# Reading a minibinder interface on a BAH domain-containing protein

The target is a BAH domain-containing protein from Asteroideae, possibly a single domain of it: MAKTKPGKKDLDSYTIKGRNKVVRPGDCVLLRPSDSDKPPYVARVEKLEADHRNNVKVRVRWYYRPEESLGGRRQFHGVKELFLSDHYDMQSAHTIEGKCIVHSFKNYTKLDNVGTEDYFSRFEYKAATGAFTPDRVTVYYKCEMPYNPDDLMVQCEGC

The starting design is a 63-residue minibinder: QSVNIAPMLSQMSPEGRQAYADELKDYLERNGEESEESQAVKEQLRVLKEKFEGIQIDSIILN

The binder's first helix lies against an aromatic patch formed by target Y41, W62 and Y64, with acidic E68 nearby. Binder M8 touches all three aromatic residues, while binder Q11 hydrogen-bonds to the target loop from R32 to S34. The second and third helices meet another target loop, A127 to T129, whose backbone forms hydrogen bonds with binder Y20 and Q44.

All structures and binding changes described here are computed predictions, and none has been checked by measurement.

## The aromatic patch and its flanking loops

The variant M8->E/Q11->K is predicted to bind far more weakly than the starting design. It cannot be placed reliably on the target, so its new contacts are unknown. Glutamate puts a negative charge where methionine lay against target Y41, W62 and Y64, near the acidic E68. Lysine replaces an amide that can both donate and accept hydrogen bonds with a group that only donates. Either change could be responsible.

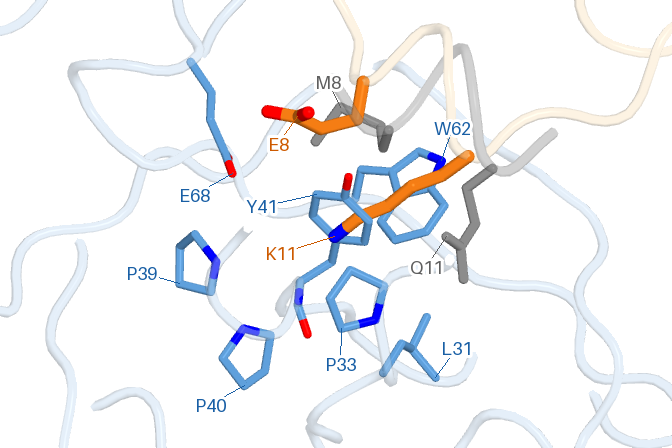
M8->E/Q11->K overlaid on the earlier pose, with old side chains gray, new ones orange, and target residues including Y41, W62 and E68 blue. Only one of the repeated predictions is pictured each time, with dashes for its possible hydrogen bonds; the discussion ignores those that don't recur across predictions.

P7->V/L24->M also falls far behind the starting design in silico, with no dependable binding geometry. Binder P7 rests against target Y41 and E68 and hydrogen-bonds to Y41 through its backbone, while L24 in helix 2 touches target A128. Both replacements are hydrophobic, which suggests that shape or backbone restraint matters at one of these positions at least.

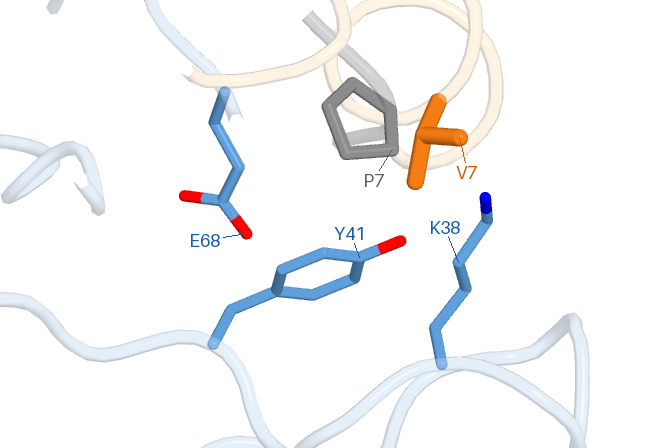
P7->V overlaid on the earlier pose, beside target K38, Y41 and E68.

A6->I/Q44->M is expected to hurt, though less severely. Binder A6 touched target Y64, and Q44 touched target L70 and hydrogen-bonded to the backbone of A127 and A128. Neither replacement keeps a consistent contact, and methionine lacks the amide for those bonds. The binder shifts: its I5, M8 and M12 gain contacts with target Y64, E68 and W62 respectively, while its V3 leaves target L70 and its P7 stops packing against target Y41 and E68. The gains apparently do not cover the losses.

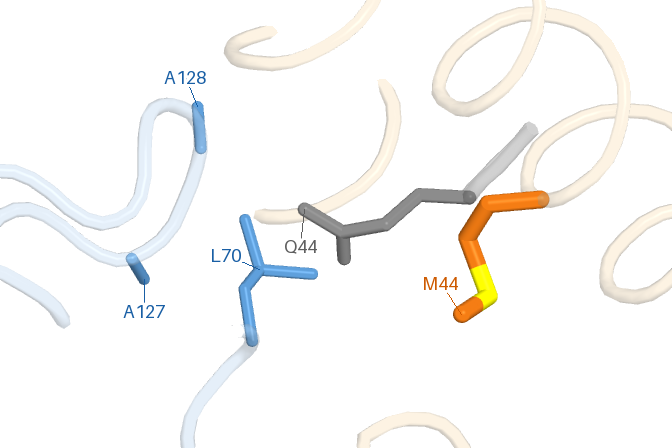
Q44->M with target L70, A127 and A128.

With Q11->R/M12->L, predicted binding is much weaker than at the start, and the binder's position is uncertain. Arginine is longer than glutamine and may not fit the hydrogen bonds to target R32 and S34. Leucine, just after helix 1, puts a branched side chain where flexible methionine met target H87 and D89. The two effects cannot be separated.

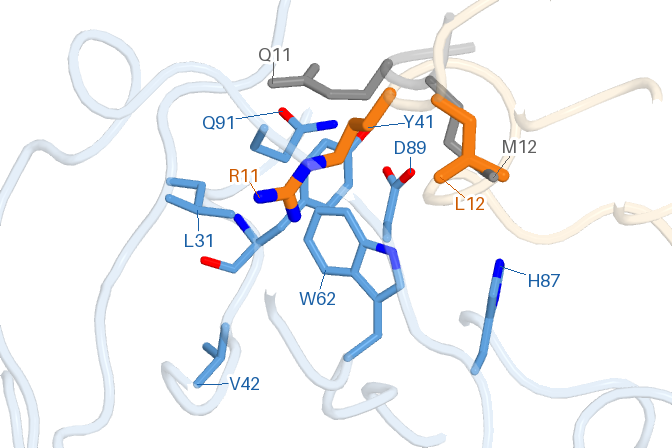
Q11->R/M12->L overlaid on the earlier pose, near target Y41, W62, H87 and D89.

Q11->E/Q44->I underperforms the starting design by a wide margin in silico and yields no trustworthy complex. Both binder glutamines hydrogen-bond to target backbone, Q11 at R32 and S34 and Q44 at A127 and A128. Glutamate keeps glutamine's shape but loses its donor group, and isoleucine has no polar side-chain atoms, so the variant plausibly loosens its hold on both loops.

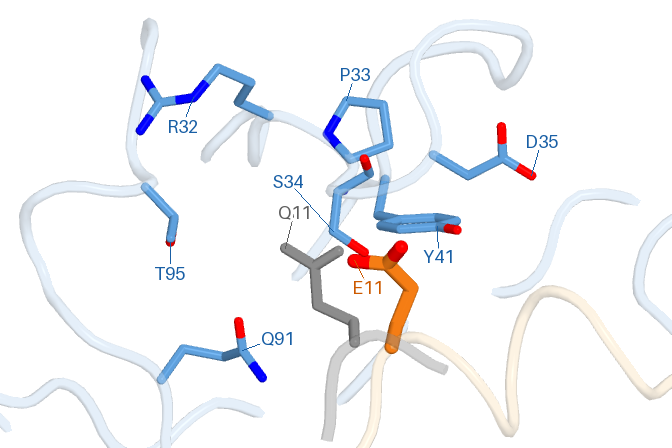
Q11->E overlaid on the earlier pose, with target R32, P33, S34 and Q91.

The helix 1 pair A6->L/P7->V is expected to hurt considerably, and no clear docking emerges. Leucine adds bulk where a small alanine met target Y64. Valine removes the proline ring beside target Y41 and E68. Proline restricts the backbone and often sits comfortably at the start of a helix, so its loss may alter how this helix meets the patch.

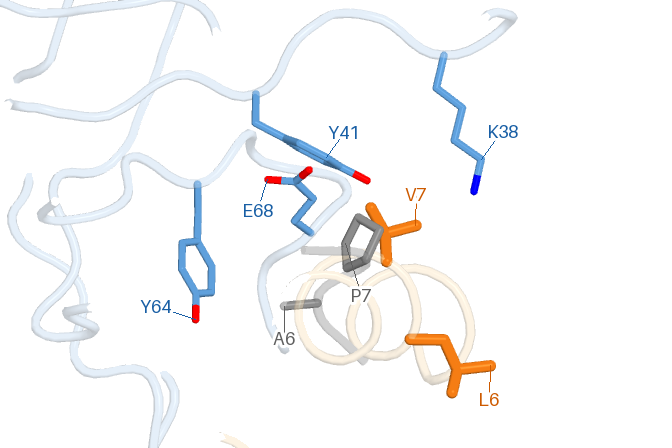
A6->L/P7->V with target K38, Y41, Y64 and E68.

P7->R/S10->L is predicted to bind much more weakly, so the starting design remains the best design so far. Arginine might seem a good partner for target E68, but there is no reliable structure to support that pairing. Binder S10 only grazes target S34, so leucine may find little hydrophobic surface there. The lost proline is again a suspect.

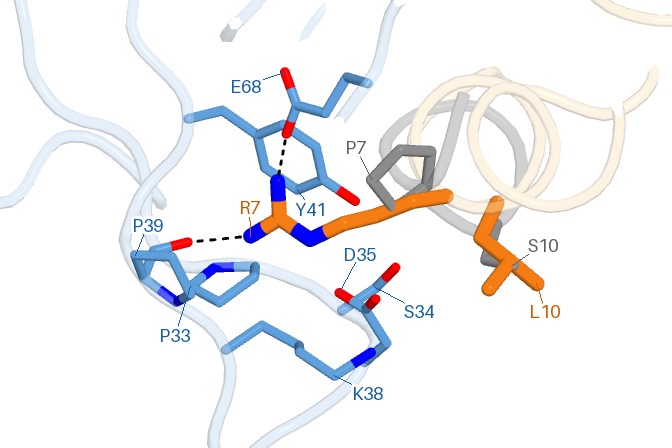
P7->R/S10->L with target S34, K38, Y41 and E68.

N4->D/M8->R is predicted to bind far more tightly and becomes the best design so far. Binder R8 keeps methionine's contacts with target Y41, W62 and Y64, and adds a hydrogen bond to the backbone of target Y63 and a salt bridge to E68. Arginine suits such a site because its long chain and flat, charged tip can lie against aromatic rings while reaching polar partners.

Binder N4 only brushed target E67, S69 and L70, and D4 has no lasting contact. Elsewhere, binder V3 gains target E68 and S69, and binder Q11 gains target W62. Binder A6 loses target Y64, and binder P7 loses its packing against target Y41 and E68. The contacts point toward R8, but no variant isolates it, and both mutations are carried forward.

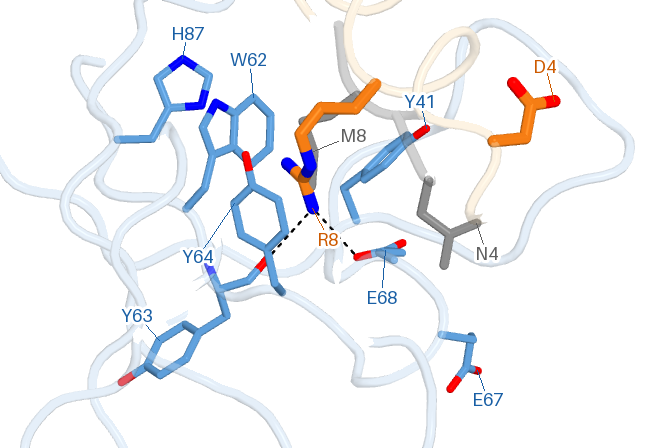
N4->D/M8->R with target Y41, W62, Y63, Y64 and E68.

## The A127 to T129 loop and the helix 1 contacts

E37->R/A40->G greatly underperforms the best design so far in silico, leaving the binding mode unresolved. Both positions are in helix 3, where E37 lies against target T129 and A40 lightly touches target L70, A128 and T129. Arginine reverses the charge and adds length, while glycine tends to destabilize helices. Either could disturb how this helix faces the loop.

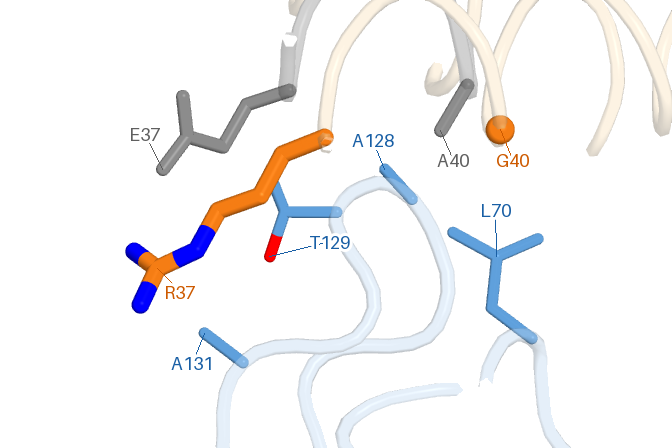
E37->R/A40->G with target L70, A128 and T129.

Much weaker binding is predicted for P7->W/M12->T, which has no well-defined placement. In the best design so far, binder P7 touches target K38 and keeps its backbone hydrogen bond to Y41, while binder M12 touches target H87. Tryptophan gives up proline's restraint and needs far more room, and threonine may be too short to reach the histidine.

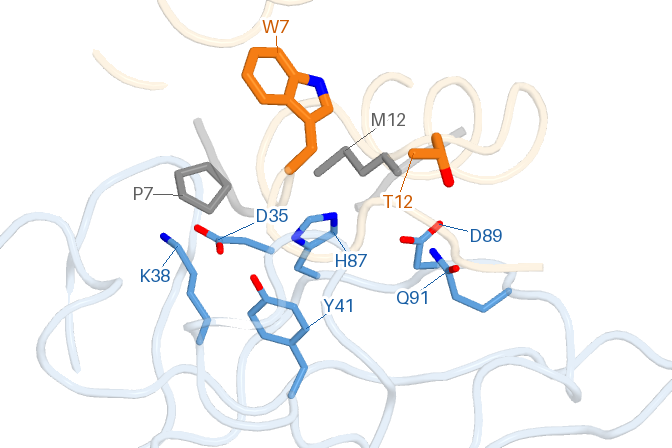
P7->W/M12->T with target K38, Y41, H87 and D89.

R8->V/Y27->H is expected to hurt badly, and the modelled complex is unreliable. Valine cannot reproduce arginine's salt bridge to target E68 or its hydrogen bond to Y63, and is probably too short to span the aromatic patch. Histidine in helix 2 also offers a smaller, more polar ring where tyrosine met target T129.

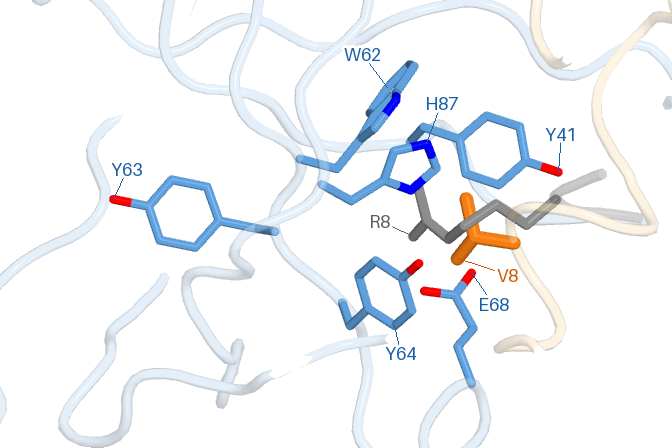
R8->V with target Y41, W62, Y63, Y64 and E68.

In silico, R8->Y/L24->P underperforms heavily and finds no convincing position on the target. Tyrosine might appear to suit an aromatic patch, but it is rigid and has no positive charge for target E68. Proline replaces the leucine that touched target A128 and removes a backbone hydrogen-bond donor within helix 2, so damage to the binder's fold is also plausible.

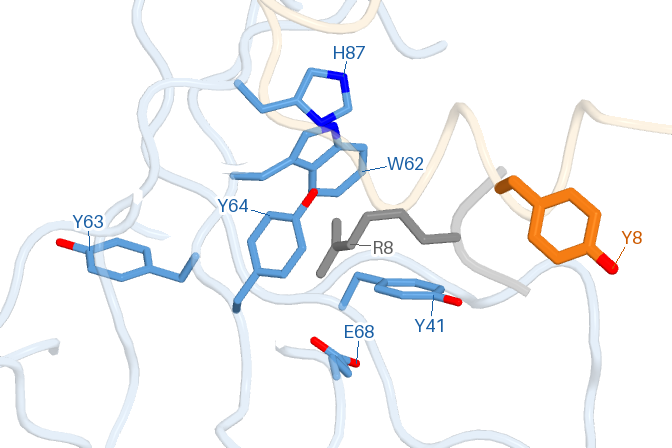
R8->Y overlaid on the earlier pose, with target Y41, W62, Y64 and E68.

P7->I/Y20->K is predicted to bind far more weakly, with a geometry too uncertain to read. Isoleucine removes the proline beside target K38 and Y41. In helix 2, lysine replaces a ring that lies against target H87 with a flexible, charged chain, which probably covers the histidine less well.

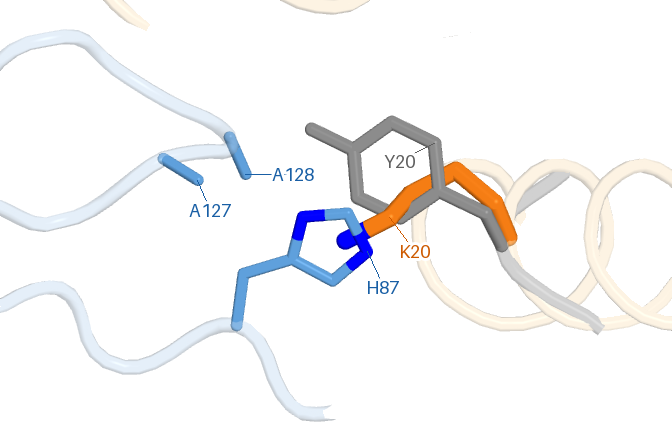
Y20->K overlaid on the earlier pose, beside target H87, A127 and A128.

P7->A/Q44->A is also expected to hurt greatly, and its docking is unclear. Alanine is small and favors helices, so crowding is an unlikely cause. More likely something useful is missing: the proline ring next to target K38, the glutamine's hydrogen bonds to the backbone of target A127 and A128, or both.

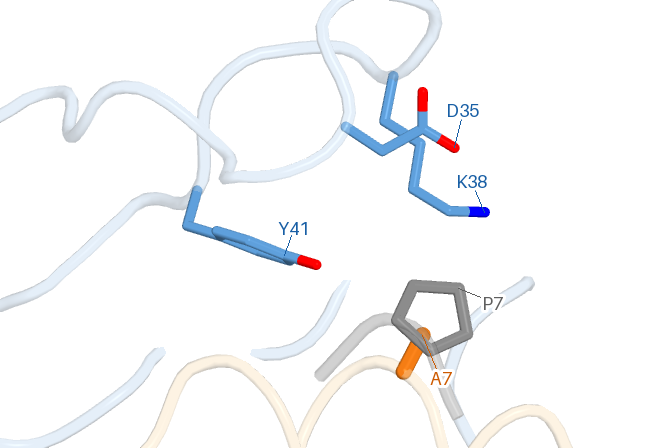
P7->A with target D35, K38 and Y41.

E37->D/V41->A outperforms the best design so far in silico, and both mutations are carried forward. In helix 3, D37 keeps the negative charge and the contact with target T129 on a shorter side chain. Where binder V41 leaned against target A128, A41 now forms a hydrogen bond with it, backbone to backbone. Smaller side chains may let the helix settle closer to the loop, although neither mutation is tested alone.

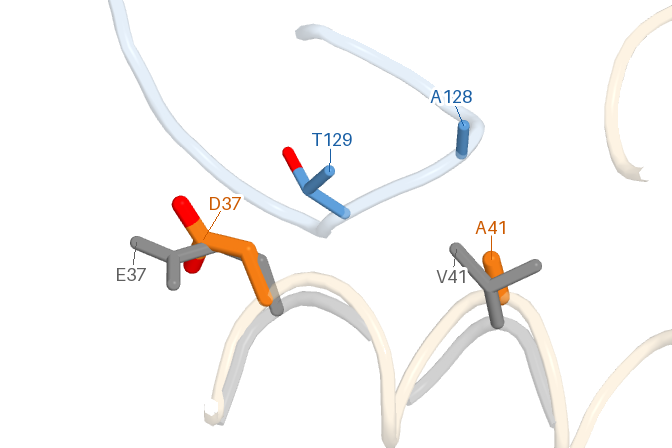
E37->D/V41->A with target A128 and T129.

## Hydrogen bonds on both sides of the interface

Against this updated design, R8->Y/Q11->M is predicted to bind much more weakly and cannot be positioned with confidence. Binder Q11 by now hydrogen-bonds to target Q91 as well as R32 and S34, and lies against target P33, Y41 and W62. Methionine is similar in size but cannot replace the amide's bonds. Tyrosine again gives up the salt bridge to target E68.

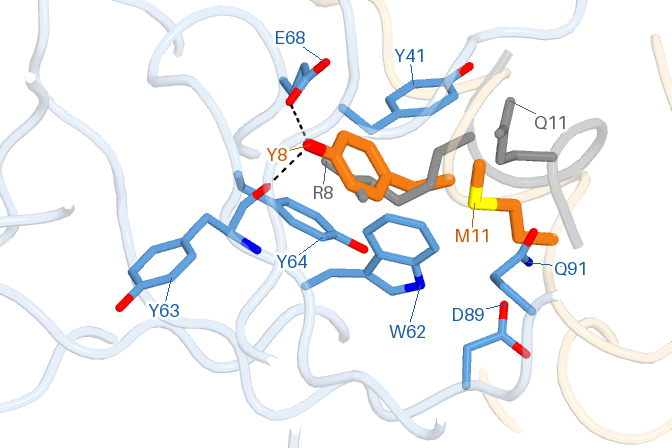
R8->Y/Q11->M with target Y41, W62, E68 and Q91.

P7->N/S10->K underperforms sharply in silico, without a credible bound arrangement. Asparagine could in principle keep the backbone hydrogen bond to target Y41, but it lacks proline's ring. Lysine replaces a serine that hardly reaches target S34, and adds positive charge in the vicinity of target K38. Every variant lacking P7 fares poorly, though each carries a second mutation.

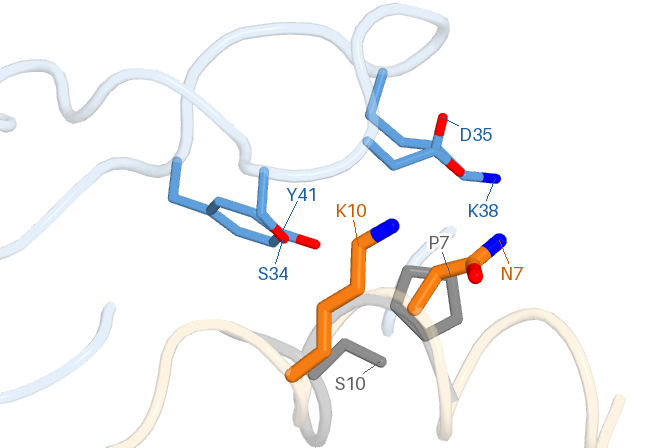
P7->N/S10->K overlaid on the earlier pose, with target S34, D35, K38 and Y41.

Y20->T/A40->V is expected to hurt substantially, and no settled complex is predicted. Binder Y20 lies against target H87 and A127 and hydrogen-bonds to the A127 backbone, a reach that threonine is unlikely to match. Binder A40 now touches target T129, where a branched valine could crowd the loop or weaken helix 3. Neither mutation is kept.

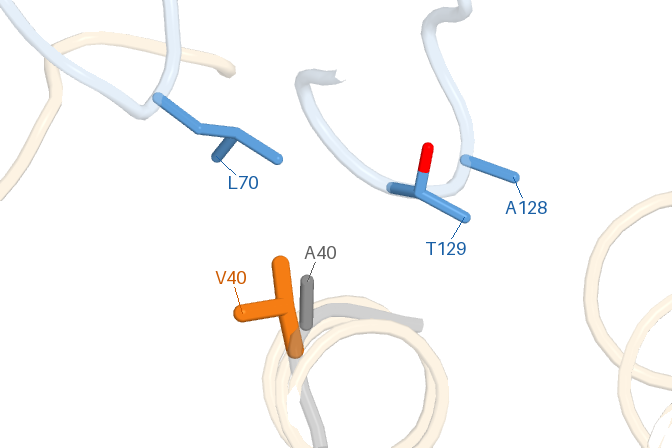
A40->V overlaid on the earlier pose, with target L70, A128 and T129.

## The whole interface

The best design overall carries N4->D/M8->R/E37->D/V41->A and is predicted to bind far more tightly than the start, with a confidently modelled interface: QSVDIAPRLSQMSPEGRQAYADELKDYLERNGEESEDSQAAKEQLRVLKEKFEGIQIDSIILN

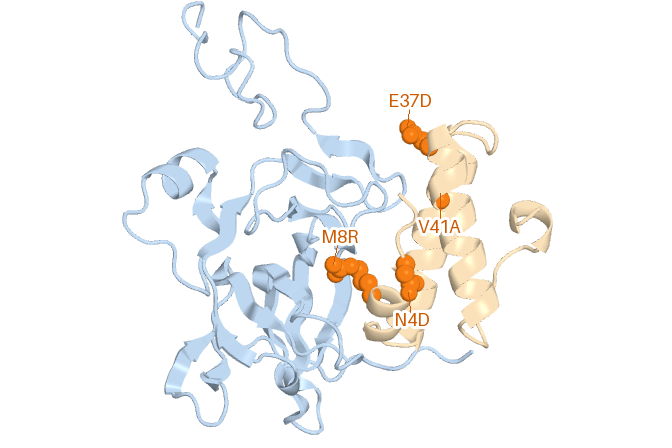
The final complex, with the target pale blue, the binder pale orange, and side chains that differ from the start as orange spheres.

Because every variant changes two residues, preferences at single positions are inferences. On helix 1, the predictions favor arginine at position 8, where it covers target Y41, W62 and Y64 and pairs with E68. They favor keeping proline at position 7 and glutamine at position 11, whose amide bonds to the target's R32 to S34 loop. Binder V3 and M12 add nonpolar packing on either side, while binder D4 has no evident contact role.

At the target's A127 to T129 loop, the predictions favor binder Y20 and Q44 for hydrogen bonds to the backbone, with binder L24 and Y27 packing alongside. Helix 3 appears best served by a short acidic residue at position 37 and alanines at 40 and 41. The predictions argue against acidic, short or rigid replacements at position 8, against losing either interface glutamine or the ring at position 20, and against introducing proline into helix 2 or glycine into helix 3.